# Tuning a minibinder against blasticidin-S deaminase

The target is blasticidin-S deaminase from Actinomycetes.

Target sequence: MADLRDLSDADFALIEHARQIVESNGDGSISTMGSAARSTTGEIFGAINLYHFTGGPCAELVVLGVAAAHGVRSLETIVAVGDEGRGPVGPCGRCRQVLFDYHPQIRVLLPTGAEGVKSVAIGDLLPYGGRWDVELGTQPYEPT

Starting binder sequence: VIKTEIFDYQQFVIAKITEDREIDGELYEVITYLQFNKEGKLLSVSQRFDSDDYVIYKNDKDAVDAYAYYKDGKYYVVVN

Computed backbone of the complex, before any changes:
């Protein structure tokens, strides 16, 4: 069962950060999505997508790379915000799997229809999905 | 002094209200985030009261009477 949580003040601020990235730096074609993530110790990392027909990275994936470049591999919350006032947008299937594999405790801020934008655990975005545990090389036995 | 920022997103509206309040002799910076649907109905609230000595969080939607409305191409927010 999905655990939909209301946004904290920090979650709203994270949305603002992602919005500012894409509204300040987007070009309407190659870069149209901004993303921001907050680490478990409160550090904020932001990035923008790079479209390419060969499979360019979503903004979320670029954020993971930025955080890793700073030695941060424990992210608490992530959001992606589209340009042109689209607001928070849920991650695509590839991004859901990568987030689940690398940050299994991460929460994602995304629209849930009538209830607005909520915080959702990544595991609830891939019900019954397999998980690659990068450090162990094994799939989880008992999803909760 | 009250600062209001309104973000008109595709499926919802977010208002950020920043103000200073004195409560029982203590001065707080109060940041209130309100989320509305496009019809102007309040969906959620997050408030942070921040002073030299205290940080207080409140998130009870039922304790806040607010709505948004659309006029002349933009949204306005009313908090009672």
């Amino acid at each position: 069962m999905a655990d939909l949580r209301d946004l904290s003040d920090a979650d709203f601020a994270l949305i603002e950060h992602a919005r500012q990235i894409v509204e300040s730096n987007g070009d309407g074609s190659i870069s149209t999505m901004g993303s921001a993530a907050r680490s478990t110790t409160g550090e904020i990392f932001g990035a923008i997508n790079l479209y390419h027909f060969t499979g360019g990275p979503c903004a979320e994936l670029v954020v993971l790379g930025v955080a890793a470049a700073h030695g941060v591999r424990s992210l608490e919350t992530i959001v992606a915000v589209g340009d042109e006032g689209r607001g928070p947008v849920g991650p695509c299937g590839r991004c859901r799997q990568v987030l689940f594999d690398y940050h299994p405790q991460i929460r994602v801020l995304l629209p849930t229809g009538a209830e607005g934008v909520k915080s959702v655990a990544i595991g609830d975005l891939l019900p019954y999905g397999g998980r690659w545990d990068v450090e162990l090389g094994t799939q989880p036995y008992e999803p909760t | 002094v009250i600062k209001t920022e309104i973000f008109d997103y595709q499926q919802f509206v977010i208002a950020k209200i920043t103000e200073d309040r004195e409560i029982d002799g203590e001065l707080y910076e109060v940041i209130t985030y309100l989320q509305f649907n496009k019809e102007g109905k309040l969906l959620s609230v997050s408030q942070r009261f921040d002073s030299d000595d205290y940080v207080i969080y409140k998130n009870d939607k039922d304790a806040v009477d607010a709505y948004a409305y659309y006029k002349d191409g933009k949204y306005y927010v009313v908090v009672n």

Every structure and binding outcome here is a prediction from a modelled interface, not a measurement.

## Round 1: Y9F and Q10M

Both mutations sit in one binder loop. Y9 rests against the target's R19, G85 and G87, while Q10 touches target R86 and forms a backbone hydrogen bond with G85.

The pair is predicted to bind more weakly. F9 keeps the tyrosine's contacts and adds target P88, M10 preserves the glutamine's, and binder R48 gains a salt bridge to target D9. These contacts don't explain the loss, and the starting design remains the baseline.

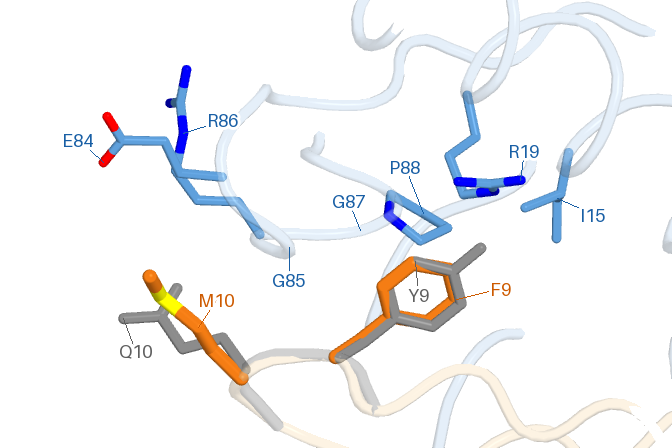
Y9F and Q10M beside target R19 and G85 to P88, with old side chains gray, new ones orange and target residues blue. Only one of the repeated predictions is pictured each time, with dashes for its possible hydrogen bonds; only those that persist from model to model count as bonds in the text.

## Round 2: L43Y and Y57H

Binder L43, on strand 4, grazes the target loop from A114 to G116. Y57, on strand 5, just reaches target D9.

The result is a large predicted loss, with no reliable placement of the binder. Tyrosine may be too bulky beside that loop, but its effect can't be separated from the histidine's.

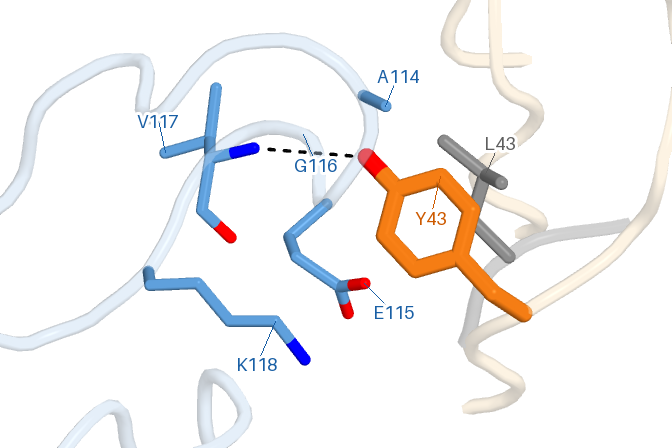
L43Y near target residues A114 to K118.

## Round 3: Y9R and K16M

Arginine replaces the binder's loop tyrosine next to target R19, G85 and G87. On strand 2, methionine replaces the lysine that forms a salt bridge with target E16.

Together they are predicted to destabilize the complex severely, and the bound arrangement becomes uncertain. Charge offers a plausible reason: R9 would bring a positive group near target R19, while neutral M16 cannot pair with a glutamate.

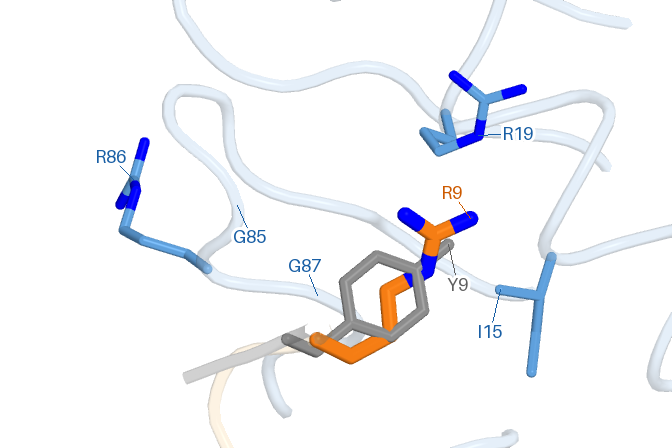
Y9R overlaid on the baseline pose, near target R19 and G85 to G87.

## Round 4: Q35Y and S44N

Binder Q35, on strand 3, lies against target G116 and V117 and hydrogen bonds to the V117 backbone. S44, on strand 4, brushes target D6 and F12.

This variant is predicted to bind far more weakly, and its contacts can't be read reliably. Both side chains grow, and a rigid tyrosine probably cannot reproduce the glutamine's hydrogen bond, though either mutation could be responsible.

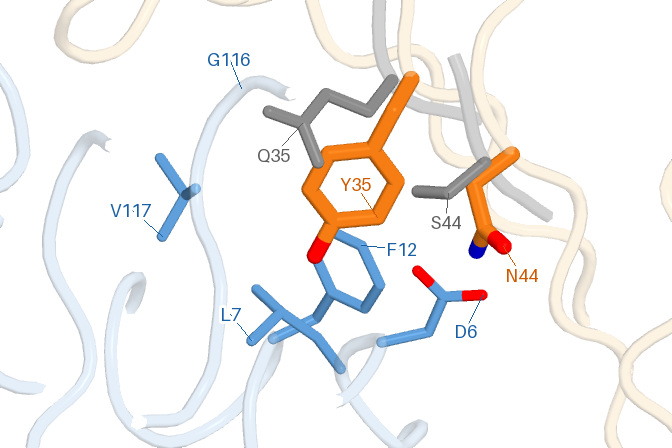
Q35Y and S44N overlaid on the baseline pose, with target D6, F12, G116 and V117.

## Round 5: Y9W and F12Y

Two aromatic residues in the binder's loop get larger. Y9 contacts target R19, G85 and G87, and binder F12 sits against target P88 and V117.

The outcome is a predicted loss. W9 now meets target F12, I15, G87, P88 and V117. Y12 touches target P111, G116 and V117 and hydrogen bonds to the G113 backbone. Binder L43, S46 and R48 also gain interactions.

However, binder F7 leaves target R19, and binder K16 and Y33 lose their salt bridge and hydrogen bond to target E16. The larger rings seem to rearrange the interface at a cost that the new contacts don't repay.

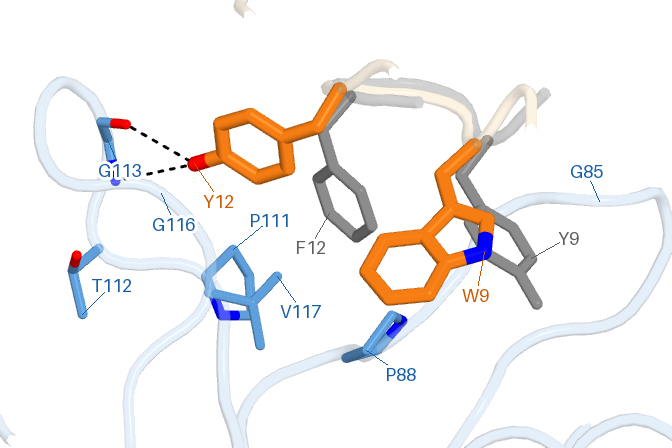
Y9W and F12Y with target P88, P111, G113, G116 and V117.

## Round 6: Q35L

The strand 3 glutamine, which contacts target G116 and bonds to the V117 backbone, becomes a leucine.

The mutation is predicted to be highly damaging, leaving no trustworthy model of the complex. Leucine is similar in size but has no polar side-chain group, which suggests that the hydrogen bond matters more than simply filling the space.

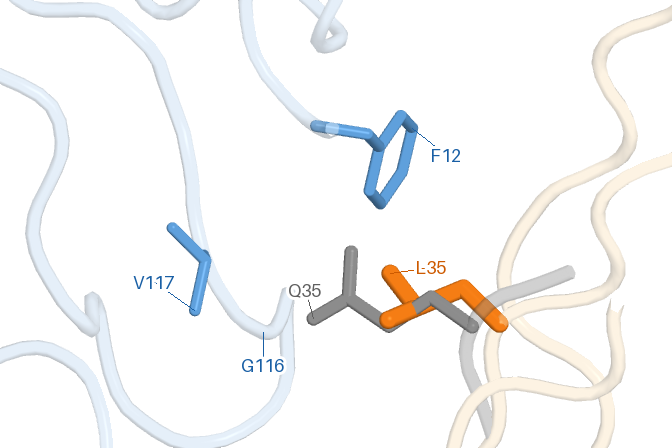
Q35L overlaid on the baseline pose, beside target F12, G116 and V117.

## Round 7: K16T

On binder strand 2, a short, neutral threonine replaces the lysine paired with target E16.

Predicted binding weakens. T16 makes no lasting contact with the target, and binder Y33 also loses its hold on target E16. A new salt bridge from binder R48 to target D9 apparently fails to compensate.

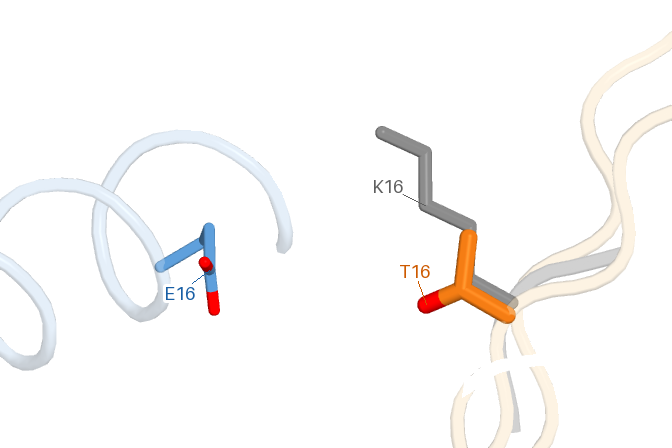
K16T opposite target E16.

## Round 8: I14W

Binder I14, also on strand 2, makes a hydrophobic contact with F12 on the target's helix.

Tryptophan here brings a large predicted loss, and the binder has no well-defined position. The likely problem is size, since a broad indole may not fit where isoleucine meets the target's ring.

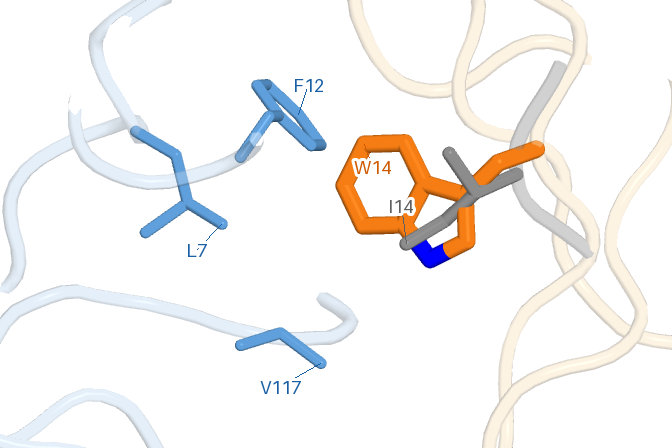
I14W overlaid on the baseline pose, near target L7, F12 and V117.

## Round 9: D8P

Binder D8, on strand 1, makes only glancing contact with target G85.

Proline is predicted to weaken binding sharply, and no dependable bound structure emerges. So slight a contact doesn't explain the result. Proline restricts the backbone and removes its amide hydrogen, which might unsettle the adjoining loop in this particular sequence.

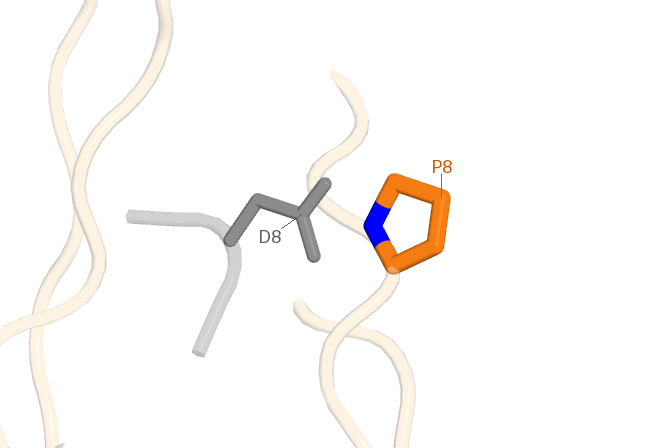
D8P overlaid on the baseline pose, with no target residue close enough to draw.

## Round 10: R48P

Binder R48, on strand 4, leans against D9 in the target's helix.

The swap to proline is a predicted gain and becomes the new baseline. P48 has no persistent target contact, but binder S46 now sits against target D9. Meanwhile, binder Y33 stops packing against target E16, and binder E5 comes near that like-charged residue. A small shift in seating may help, though these mixed changes offer no clear explanation.

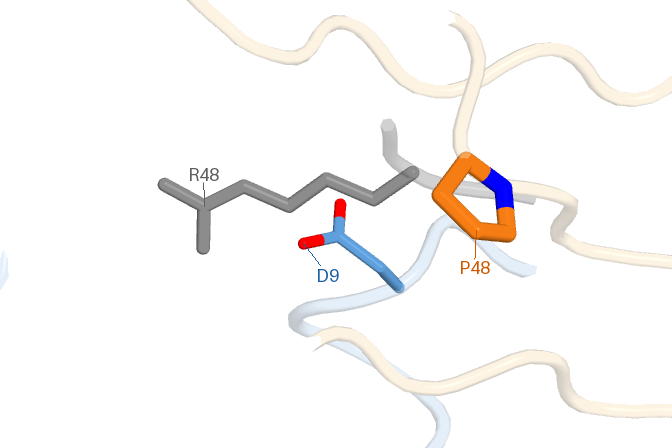
R48P beside target D9.

## Round 11: S46F and N59K

Binder S46, on strand 4, is tucked against target D9 and F12. N59 lies in a binder loop with no regular target contact.

The combination is predicted to be very damaging, and no convincing pose remains. A phenyl ring probably overfills the serine's space, although the added charge at position 59 may contribute.

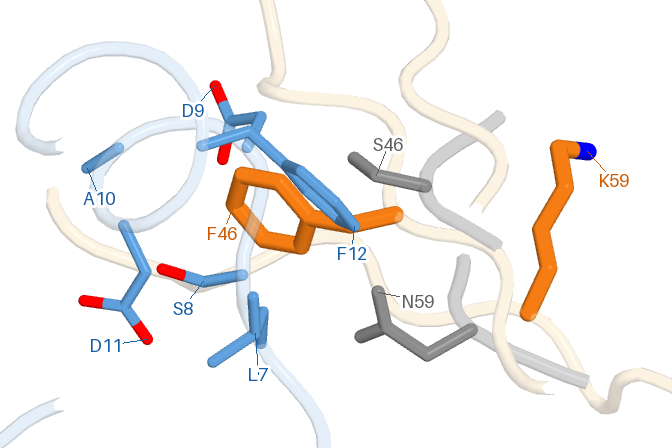
S46F and N59K overlaid on the baseline pose, with target L7 to F12.

## Round 12: S46A and P48R

The serine against target D9 and F12 loses its hydroxyl. Further along binder strand 4, P48, which has no consistent target partner, reverts to arginine.

This variant is predicted to bind more tightly, and both mutations carry forward. A46 touches target S8, D9 and F12, and R48 regains its D9 contact.

The new baseline differs from the start only by S46A, so alanine accounts for the advantage over that design. A small nonpolar group seems to suit this close approach to the helix.

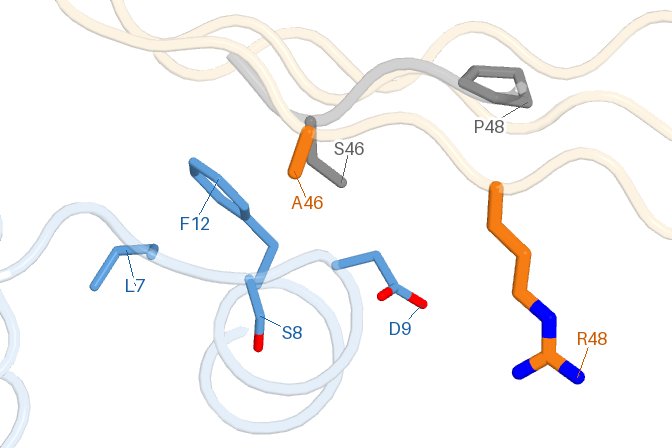
S46A and P48R near target S8, D9 and F12.

## Round 13: Y33W and R48L

Binder Y33, on strand 3, lies across target D9 and F12, while R48 meets D9 from the next strand.

The pair is predicted to destabilize the complex. W33 keeps both contacts, adds target A13 and hydrogen bonds to D9. L48 still touches D9, and binder N59 bonds to the target L7 backbone. Binder A46, however, loses D9, so the bulkier ring may be displacing a useful close contact. Neither mutation is tested alone.

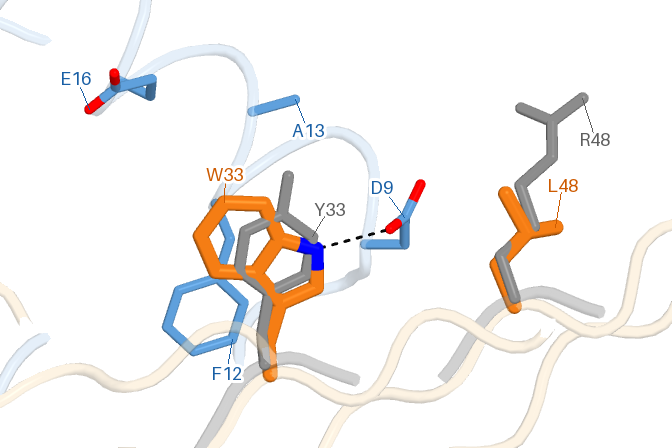
Y33W and R48L with target D9, F12, A13 and E16.

## Round 14: Q35F

In this baseline, binder Q35 touches target F12, G116 and V117 and retains its hydrogen bond to the V117 backbone.

Phenylalanine causes a large predicted loss, with no credible binding geometry. As with leucine and tyrosine, the side-chain amide is gone, strengthening the inference that it anchors strand 3 to the target.

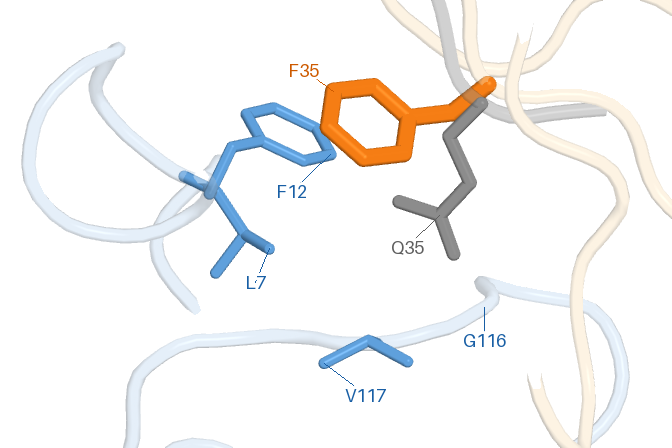
Q35F overlaid on the baseline pose, near target F12, G116 and V117.

## Round 15: F12V

The binder's own F12, the loop residue against target P88 and V117, shrinks to valine.

The mutation is predicted to be advantageous and joins the baseline. V12 contacts target G116 and V117, while binder Y9 trades target G85 for P88 and binder Q35 gives up G116. The smaller side chain may let the loop settle more comfortably, consistent with the predicted loss when positions 9 and 12 both grow in round 5.

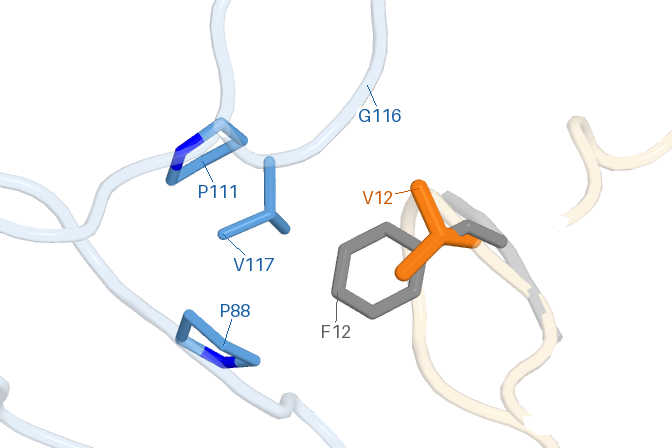
F12V among target P88, P111, G116 and V117.

## Round 16: F7Y and D8P

These are neighbours on binder strand 1. F7 rests on target R19, and D8 skims target G85.

The pair is predicted to be tolerated, with essentially no change, so the baseline stays. Y7 and P8 keep the same contacts. Proline's heavy cost in round 9 therefore appears to depend on context: F7Y, S46A or F12V might accommodate it, but the variants don't reveal which.

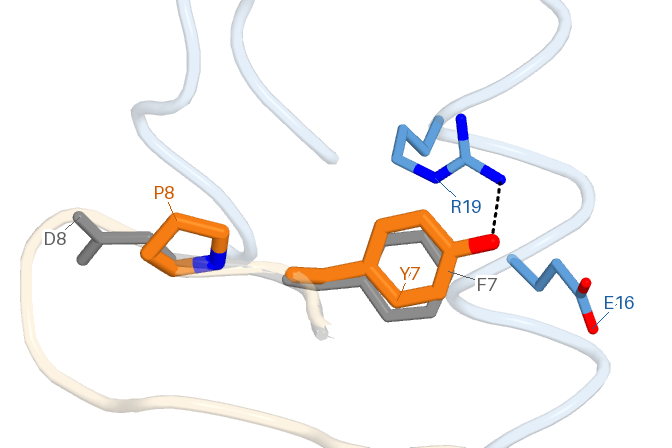
F7Y and D8P with target E16 and R19.

## Round 17: Q11Y

Binder Q11, in the loop between strands 1 and 2, touches target P111.

Predicted binding is about the same, and the mutation isn't kept. Y11 also lies against P111, suggesting that either side chain can supply this contact.

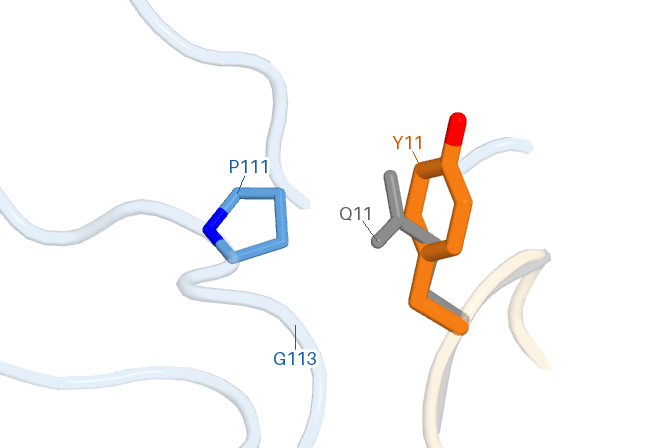
Q11Y near target P111 and G113.

## Round 18: Y9H and L43K

In the binder's loop, Y9 now contacts target R19, R86, G87 and P88. L43, on strand 4, lightly touches target A114 to G116.

The variant is predicted to bind much more weakly, and its placement is unresolved. Histidine's smaller, more polar ring may cover the tyrosine's patch poorly, though the new lysine could share the blame.

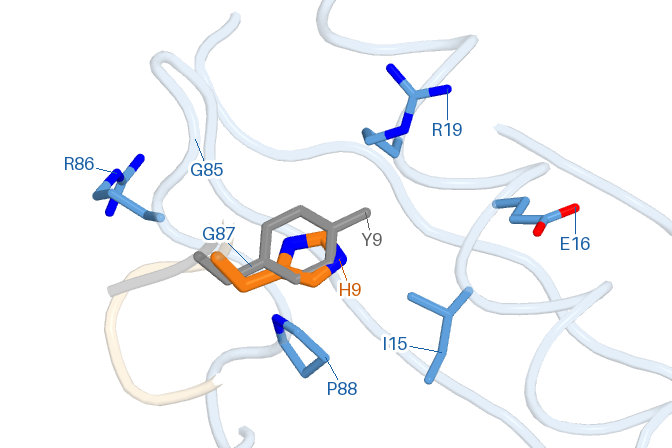
Y9H beside target R19 and G85 to P88.

## What this target wants from a binder

The best design comes from round 15. It carries F12V and S46A and is predicted to bind far more tightly than the start.

Final binder sequence: VIKTEIFDYQQVVIAKITEDREIDGELYEVITYLQFNKEGKLLSVAQRFDSDDYVIYKNDKDAVDAYAYYKDGKYYVVVN

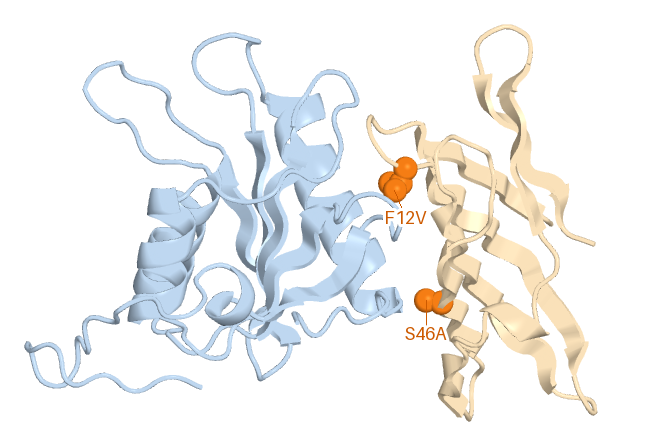
The final complex, with the target pale blue, the binder pale orange and the F12V and S46A side chains as orange spheres.

Along the target's helix, the predictions favor a close fit without extra bulk. Binder I14, Y33, Q35 and A46 gather around target F12, while Y33, A46, R48 and Y57 meet target D9. The preferred side chains are alanine at 46 and a medium-sized hydrophobe at 14, and every variant with a large ring at either position fares much worse. Position 48 seems less demanding, since it accepts proline.

At target V117, the predictions favor glutamine at binder position 35, probably for its hydrogen bond to the backbone, and a compact valine at position 12. Leucine and aromatic rings at 35 are best avoided.

Near target R19 and the G85 to P88 loop, the favored arrangement has aromatic rings at binder positions 7 and 9, with backbone hydrogen bonds from Q10. Every replacement of Y9 accompanies a predicted loss, though always alongside another mutation, whereas position 11 accepts glutamine or tyrosine. Binder K16 is preferred over threonine in the starting design, although its salt bridge is not among the final contacts.

Overall, the predictions favor keeping the hydrogen bonds to the target's backbone and trimming selected side chains where the surfaces meet, rather than enlarging them to collect more contacts.